# Designing a nanobody against a phage head-tail adaptor

A valine offering both a greasy side chain and a hydrogen-bonding backbone sits among the charged residues of this site. It belongs to a strand of the target, a putative SPP1-family phage head-tail adaptor.

Target sequence: MKPFVLDQKITLQRYTATQDEYGEEVRTWTDLGDERAKKFQGRGDERRQAAREQGTKTATFMMHSNARTRGLLVRDRIVHDGANWDITDVSDGSPQRGFLEATATRVVE

Starting nanobody: DVQLVESGGGLVQPGGSLRLSCAASESIVRRYLMAWYRQGPGEQRELVAVINLAGETEYADSVKGRFTISRDNAKNMVYLLMSNLRPEDTAVYYCNRNKGEPWGQGTQVTVSS

Predicted complex (target, then binder):
Amino acid sequence: MKPFVLDQKITLQRYTATQDEYGEEVRTWTDLGDERAKKFQGRGDERRQAAREQGTKTATFMMHSNARTRGLLVRDRIVHDGANWDITDVSDGSPQRGFLEATATRVVE
Amino acid sequence: DVQLVESGGGLVQPGGSLRLSCAASESIVRRYLMAWYRQGPGEQRELVAVINLAGETEYADSVKGRFTISRDNAKNMVYLLMSNLRPEDTAVYYCNRNKGEPWGQGTQVTVSS
Repeated sequence: MKPFVLDQKITLQRYTATQDEYGEEVRTWTDLGDERAKKFQGRGDERRQAAREQGTKTATFMMHSNARTRGLLVRDRIVHDGANWDITDVSDGSPQRGFLEATATRVVE
Repeated sequence: DVQLVESGGGLVQPGGSLRLSCAASESIVRRYLMAWYRQGPGEQRELVAVINLAGETEYADSVKGRFTISRDNAKNMVYLLMSNLRPEDTAVYYCNRNKGEPWGQGTQVTVSS
């Protein structure tokens, strides 16, 4: 049995939306902070994702459950290795106590 | 598997109120980010309200100040209290525990004079 290790560094971000002078939405991203995470790519939805959208990746990021991570919203994103991952859901990491999982997607163009 | 059943919709006049309910089959609502979505005729499903694991809430701009999401962990329920309803709030409303579960049948809210 391999030990569980949070070997990735991620940054959590949240946006505020405004409009530019042309009426287009402008999102301004602010850092919520950094976390250590374990990344699991492609879990749980490959059949449906492959059928609907090519070039979209899904990953699950497991991190410590704390005040910052429990405060995540679906409009938040994860920045990891230079890529932005839009959060789609958040749950506790049961059965792994003290952890939280965020599932996120990225469009690959 | 956890099942989520929406109820409490109906026909209401503009300015009226409704409370939607989302019943879960297991005691899990405090452990998940829970959300309400809605889908109007010919429209994409849109996020309406969310309550996160810390109990913090957020709302779509179109409903802010009129709708309130809450949960009751003892009853394993999530609620959406809708006040000052408008015709543009007419939609099927869905509850989701935000883990990619299939959408339920939803509950229809119709705001019409």

Numbering runs sequentially along each chain, without an antibody scheme. The binder's loops CDR1, CDR2 and CDR3 meet the target around Val90 and along Arg70 to Arg75. All structures and outcomes here are computed, and only experiments could confirm them. Each candidate applies one or more swaps to the incumbent, the best design so far, and is compared with it.

## p.Leu33Phe and p.Leu53Ala

Problem: What happens when one binder leucine grows and another shrinks?

Solution: Together, p.Leu33Phe and p.Leu53Ala are predicted to be very harmful. In the incumbent, Leu33 of CDR1 rests against target Leu73, Val74 and Val90, while Leu53 of CDR2 meets target Arg70, Val90, Ser91 and Leu100. The candidate cannot be placed reliably, perhaps because this hydrophobic fit is disturbed.

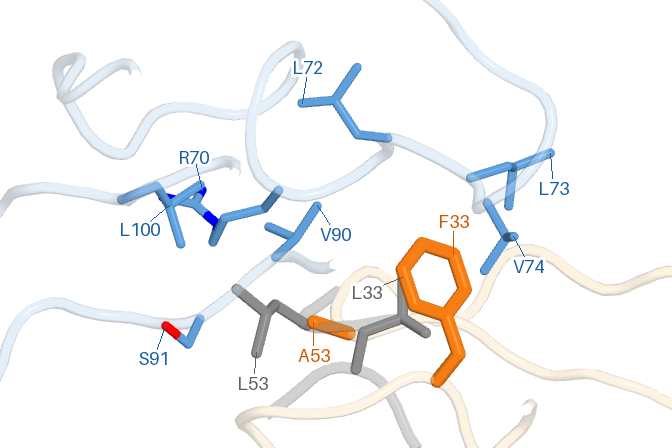
Swaps p.Leu33Phe and p.Leu53Ala, with old side chains gray, new ones orange, and target residues including Leu73 and Val90 blue. Dashes in these pictures mark polar contacts in a single prediction; only those that persist from model to model count as bonds in the text.

## p.Tyr32Lys and p.Leu33Met

Problem: How does CDR1 take to two long, flexible side chains?

Solution: Pairing p.Tyr32Lys with p.Leu33Met is predicted to be harmful. Binder Tyr32 lies against target Ser91, beside the hydrophobic contacts of binder Leu33. The replacements yield no dependable binding geometry, and their effects cannot be separated.

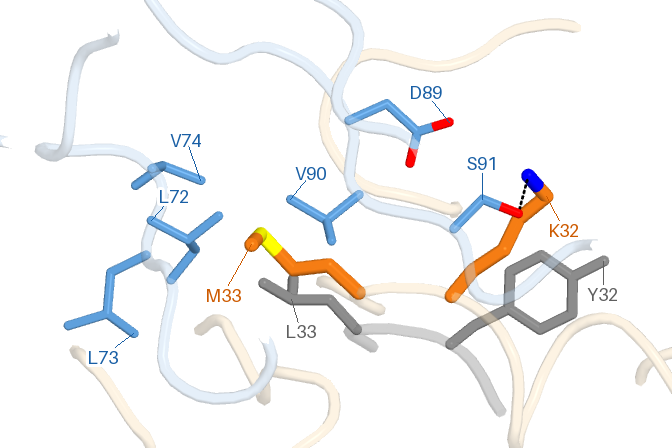
Swaps p.Tyr32Lys and p.Leu33Met near target Leu73, Val90 and Ser91.

## p.Leu53Phe

Problem: Does an aromatic ring suit binder position 53?

Solution: Alone, p.Leu53Phe is predicted to be very harmful. Leucine fits against target Arg70, Val90 and Leu100, whereas phenylalanine leaves the docking uncertain. The rigid ring may be too bulky.

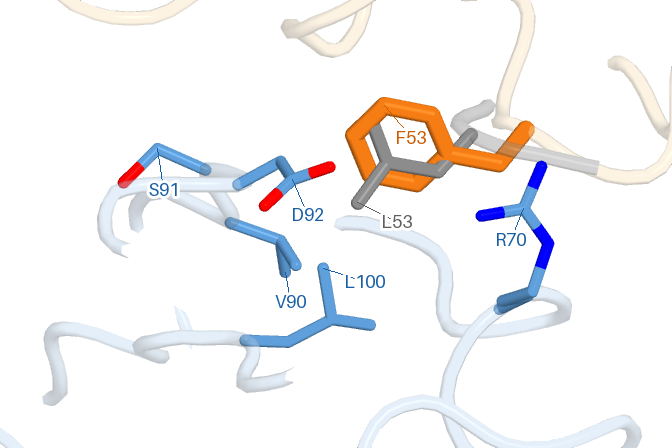
Swap p.Leu53Phe beside target Arg70, Val90 and Leu100.

## p.Tyr32Pro

Problem: What does proline do within CDR1?

Solution: The p.Tyr32Pro swap is predicted to be severely harmful. It removes the ring touching target Ser91, and no trustworthy complex emerges. Proline restricts the backbone, which might disrupt the neighbouring hydrogen bond between binder Leu33 and target Val90.

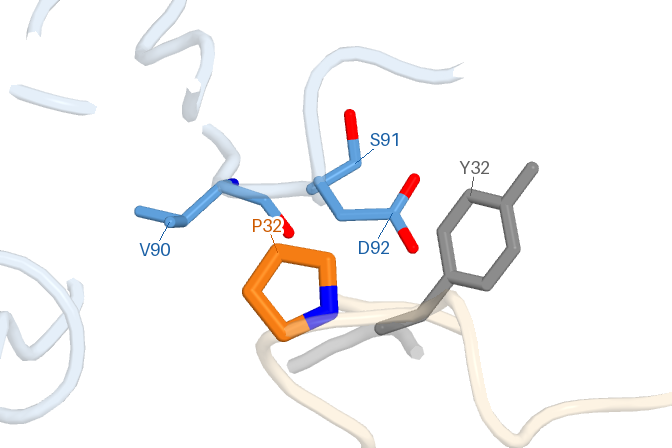
Swap p.Tyr32Pro laid onto the earlier pose, with target Val90, Ser91 and Asp92.

## p.Glu58Thr

Problem: What follows when a CDR2 acid becomes short and neutral?

Solution: Here p.Glu58Thr is predicted to be very harmful. Binder Glu58 touches target Leu73 and forms a salt bridge with target Arg75. Threonine lacks that reach and charge, a plausible reason the candidate finds no convincing placement.

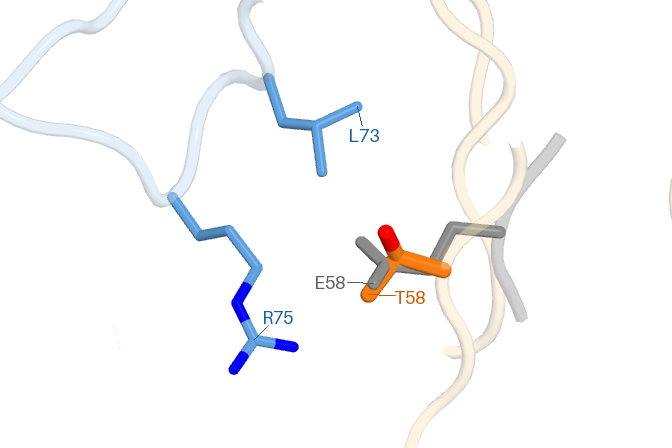
Swap p.Glu58Thr beside target Leu73 and Arg75.

## p.Gly100Asn

Problem: What comes of giving a CDR3 glycine a polar side chain?

Solution: The p.Gly100Asn swap is predicted to be helpful, and this candidate becomes the incumbent. Glycine has no consistent partner, but asparagine rests on target Thr88. Binder Lys99 also gains contact with Thr88 and a hydrogen bond to the target Ile87 backbone, while binder Asn98 bonds to target Asp89. The loop seems to engage the strand more fully.

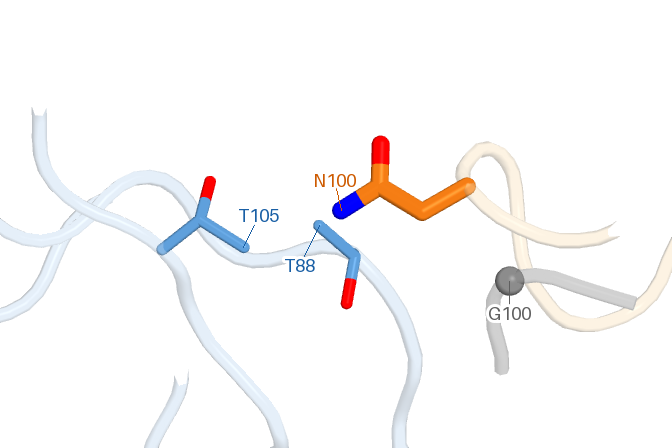
Swap p.Gly100Asn near target Thr88 and Thr105, with the old binder laid onto the new pose.

## p.Arg31His and p.Val50Ala

Problem: How do smaller residues in CDR1 and CDR2 fare?

Solution: Jointly, p.Arg31His and p.Val50Ala are predicted to be helpful, and both carry forward. His31 keeps the backbone pairing with target Asp92 but trades the salt bridge for a hydrogen bond. Ala50 only grazes target Val74. Binder Asn52 and Leu53 gain hydrogen bonds to target Leu72 and Arg70 respectively, although binder Asn98 loses its hold on target Asp89. CDR2 may settle better, but neither swap can be credited alone.

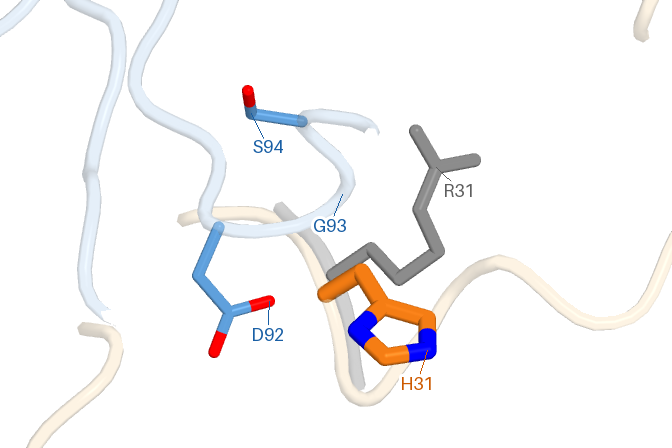
Swap p.Arg31His beside target Asp92, Gly93 and Ser94.

## p.Leu33Tyr and p.Glu58Lys

Problem: What if a CDR1 ring accompanies a CDR2 charge reversal?

Solution: Combining p.Leu33Tyr and p.Glu58Lys is predicted to be very harmful. The incumbent's Leu33 contacts target Leu73 and Val90, while its Glu58 bonds to the backbone of target Val74 and Arg75 and pairs with that arginine's charge. Crowding and repulsion are both possible, but no reliable complex is available to inspect.

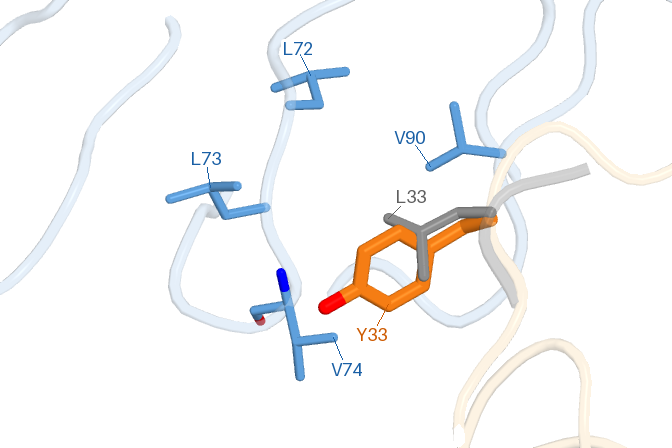
Swap p.Leu33Tyr laid onto the earlier pose, with target Leu73, Val74 and Val90.

## p.Glu101Phe

Problem: Does exchanging a CDR3 acid for a ring matter?

Solution: The p.Glu101Phe swap is predicted to be harmless, making little difference, so the incumbent stays. Glutamate has no lasting target contact, and phenylalanine merely brushes target Arg48. The position appears peripheral.

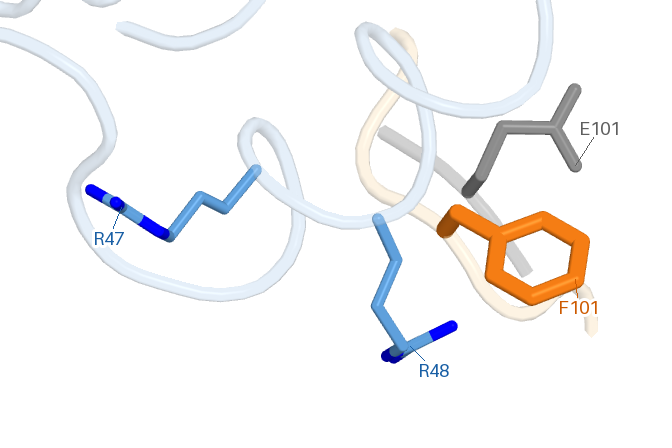
Swap p.Glu101Phe near target Arg47 and Arg48.

## p.Leu33Phe and p.Leu53Thr

Problem: How does phenylalanine at binder position 33 combine with threonine at 53?

Solution: The combination of p.Leu33Phe and p.Leu53Thr is predicted to be strongly harmful. Both leucines touch target Val90, whereas the candidate's placement is unresolved. Added bulk, added polarity or both could spoil this greasy contact.

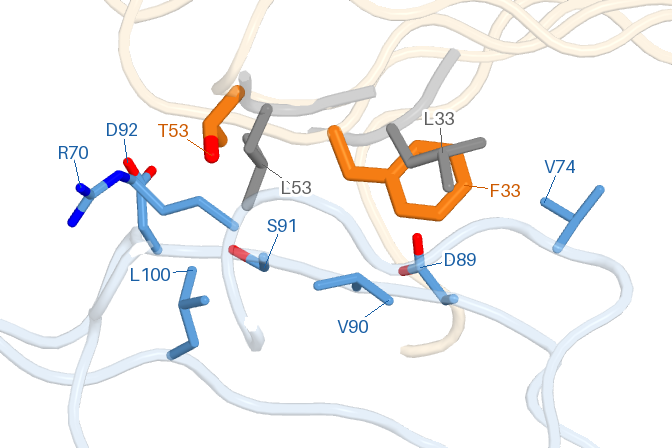
Swaps p.Leu33Phe and p.Leu53Thr near target Arg70, Val74 and Val90.

## p.Tyr32Arg and p.Leu53Arg

Problem: What do two arginines do near the target's aspartates?

Solution: Together, p.Tyr32Arg and p.Leu53Arg are predicted to be very harmful. Binder Arg32 forms a salt bridge with target Asp89, and binder Arg53 with target Asp92. However, position 53 gives up target Arg70, Val90, Ser91 and Leu100. Surface salt bridges compete with water and may not repay the lost packing.

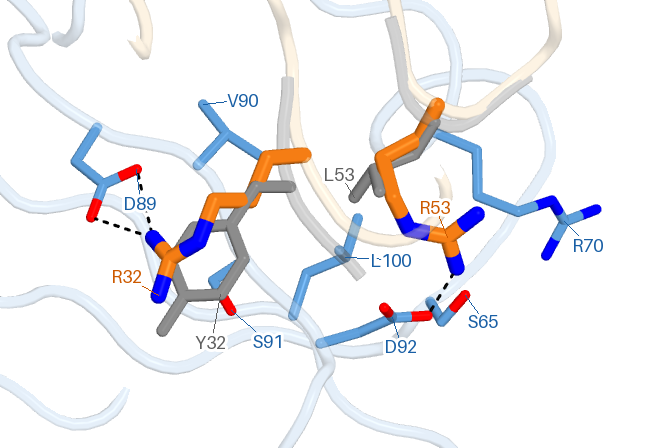
Swaps p.Tyr32Arg and p.Leu53Arg near target Asp89, Val90 and Asp92.

## p.Leu53Val

Problem: How does a shorter, branched hydrocarbon fare at binder position 53?

Solution: By itself, p.Leu53Val is predicted to be harmless, roughly matching the incumbent, which is retained. Valine loses the Ser91 contact and the hydrogen bond to Arg70 on the target, but still touches Arg70, Val90, Asp92 and Leu100. Compact nonpolar packing seems sufficient.

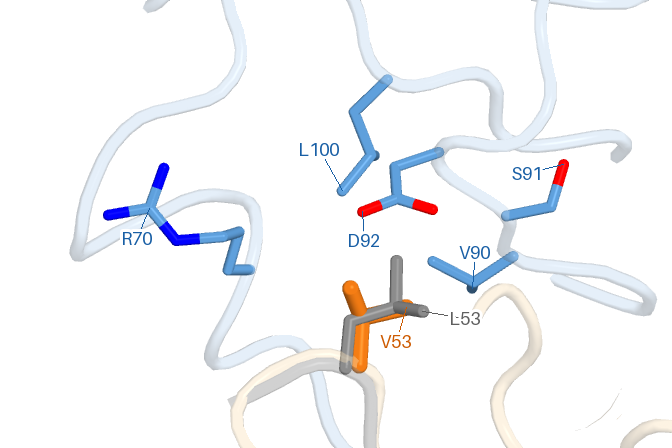
Swap p.Leu53Val beside target Arg70, Val90 and Leu100.

## p.Leu33Tyr

Problem: What does tyrosine alone do at binder position 33?

Solution: In isolation, p.Leu33Tyr is predicted to be very harmful. Leucine nestles against target Leu73 and Val90 and pairs with the latter's backbone. Tyrosine gives no credible docking, suggesting that a large, polar-tipped ring fits poorly.

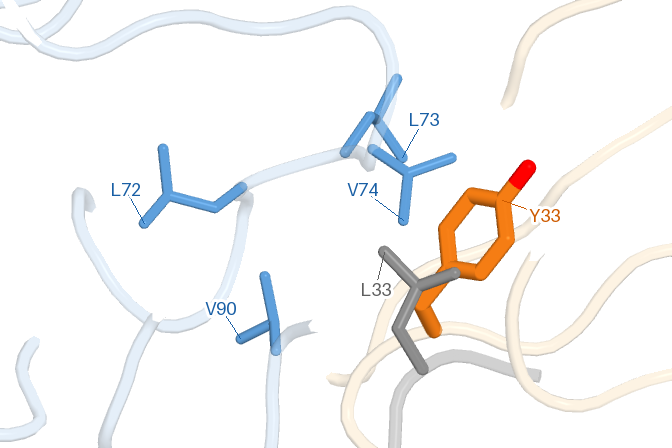
Swap p.Leu33Tyr beside target Leu73, Val74 and Val90.

## p.Tyr32Glu and p.Arg97Thr

Problem: What happens when CDR1 gains an acid and CDR3 loses a base?

Solution: Making p.Tyr32Glu with p.Arg97Thr is predicted to be severely harmful. In the incumbent, Tyr32 touches target Asp89 and Ser91, and Arg97 forms a salt bridge with that aspartate. The candidate's arrangement is uncertain, but a more negative surface probably suits this acidic spot poorly.

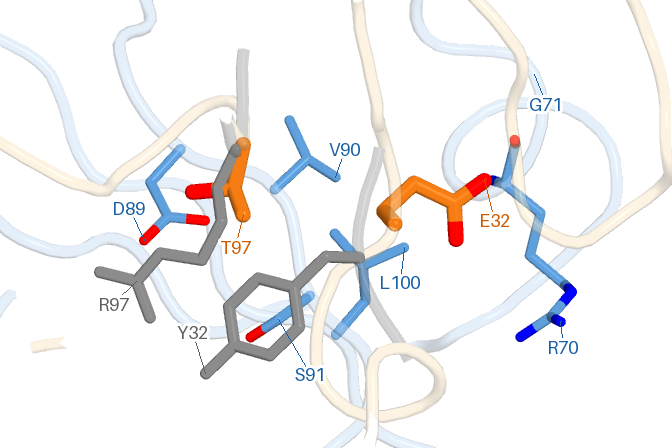
Swaps p.Tyr32Glu and p.Arg97Thr laid onto the earlier pose, with target Asp89 and Ser91.

## p.Tyr32Ile and p.Glu56Asp

Problem: How do a branched CDR1 residue and a shorter CDR2 acid combine?

Solution: The pair p.Tyr32Ile and p.Glu56Asp is predicted to be very harmful. Ile32 abandons target Asp89 and Ser91 and only skims Val90, while either acid at binder position 56 scarcely reaches the target. Despite some new contacts elsewhere, target Val90 loses its backbone bond with binder Leu33 and its packing with binder Leu53, suggesting a shifted interface.

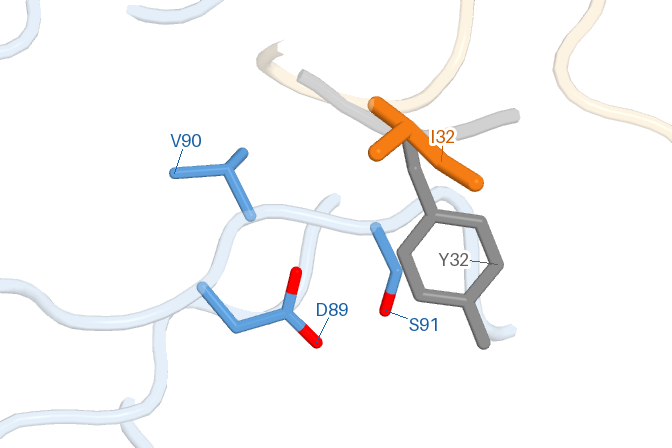
Swap p.Tyr32Ile beside target Asp89, Val90 and Ser91.

## p.Asn100Trp

Problem: What does a large aromatic do at binder position 100?

Solution: The p.Asn100Trp swap is predicted to be helpful and joins the incumbent. Asparagine, by now hydrogen-bonded to target Asp89, gives way to a ring lying against target Asp89 and Thr103. Its broad surface may outweigh both that lost bond and binder Tyr32's lost contact with Asp89.

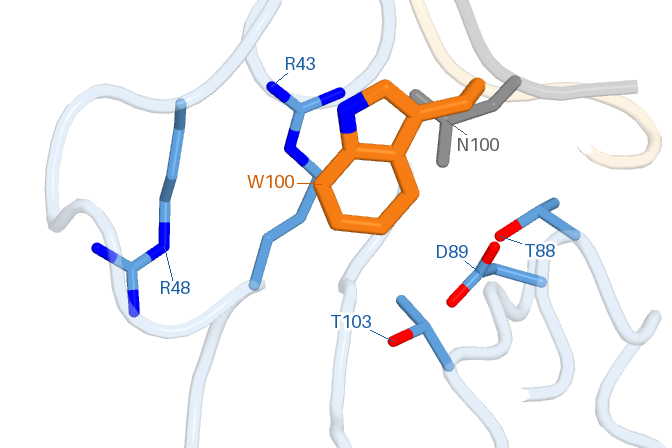
Swap p.Asn100Trp near target Thr88, Asp89 and Thr103.

## p.His31Tyr and p.Trp100Gly

Problem: What if binder position 31 grows while 100 returns to glycine?

Solution: Together, p.His31Tyr and p.Trp100Gly are predicted to be very harmful. Tyr31 keeps the backbone pairing with target Asp92 but lacks histidine's other hydrogen bonds. Glycine hardly reaches target Thr88, tryptophan's packing disappears, and binder Arg97 loses its salt bridge. Either swap could be responsible.

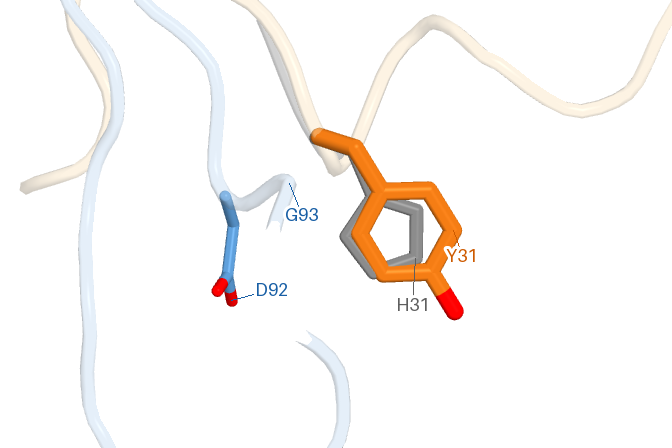
Swap p.His31Tyr beside target Asp92 and Gly93.

## p.Leu33Phe

Problem: How does phenylalanine fare alone at binder position 33?

Solution: On its own, p.Leu33Phe is predicted to be strongly harmful. The ring retains leucine's contacts with target Leu73, Val74 and Val90, so these do not explain the result. Binder His31 and Asn98 lose hydrogen bonds to target Ser91 and Ile87 respectively, hinting that extra bulk displaces the loops.

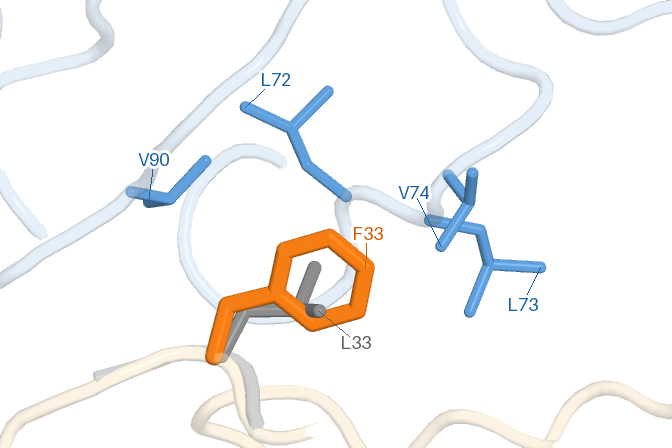
Swap p.Leu33Phe beside target Leu73, Val74 and Val90.

## p.Ala54Ser and p.Trp100Asp

Problem: What do a CDR2 hydroxyl and a CDR3 acid bring?

Solution: Combining p.Ala54Ser with p.Trp100Asp is predicted to be harmful. Ser54 preserves alanine's packing and backbone bond with target Arg70. Asp100 meets target Thr88 instead of Asp89 and Thr103, and binder Arg97 loses its salt bridge. The altered contacts point toward CDR3, though neither swap is tested alone.

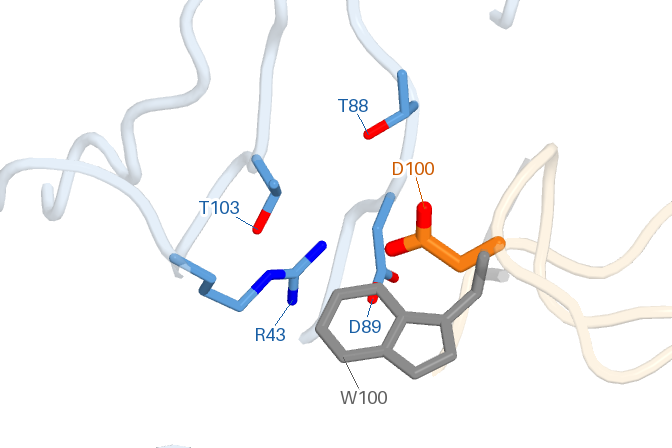
Swap p.Trp100Asp near target Thr88, Asp89 and Thr103.

## What this target wants from a binder

The best design carries p.Arg31His, p.Val50Ala and p.Gly100Trp, the last reached through asparagine. It is predicted to be far better than the start, with a confidently modelled interface.

Final sequence: DVQLVESGGGLVQPGGSLRLSCAASESIVRHYLMAWYRQGPGEQRELVAAINLAGETEYADSVKGRFTISRDNAKNMVYLLMSNLRPEDTAVYYCNRNKWEPWGQGTQVTVSS

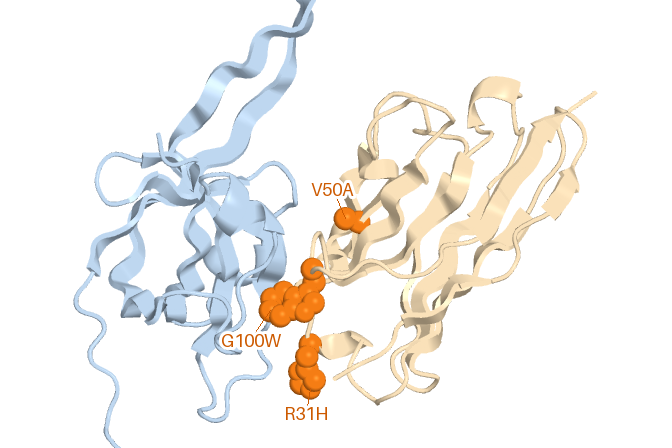
The final complex, with the target pale blue, the binder pale orange and side chains differing from the start as orange spheres.

The predictions favor compact hydrocarbon side chains around target Val90: leucine at binder position 33, and leucine or valine at 53. Around this core, they favor keeping binder Glu58 opposite target Arg75, with Tyr32 near target Ser91 and Arg97 near target Asp89, although evidence for the last two comes mostly from paired swaps.

Binder position 100 does best with tryptophan's broad ring, and His31 and Ala50 are favored as a pair. Backbone pairing from binder residues 31, 33 and 99 follows the target from Asp92 to Thr88, while binder Asn52 and Ala54 hold the region around target Arg70.

The predictions argue against aromatic rings at binder positions 33 and 53, proline at 32, removing the acid at 58, and trading central hydrophobic packing for new salt bridges.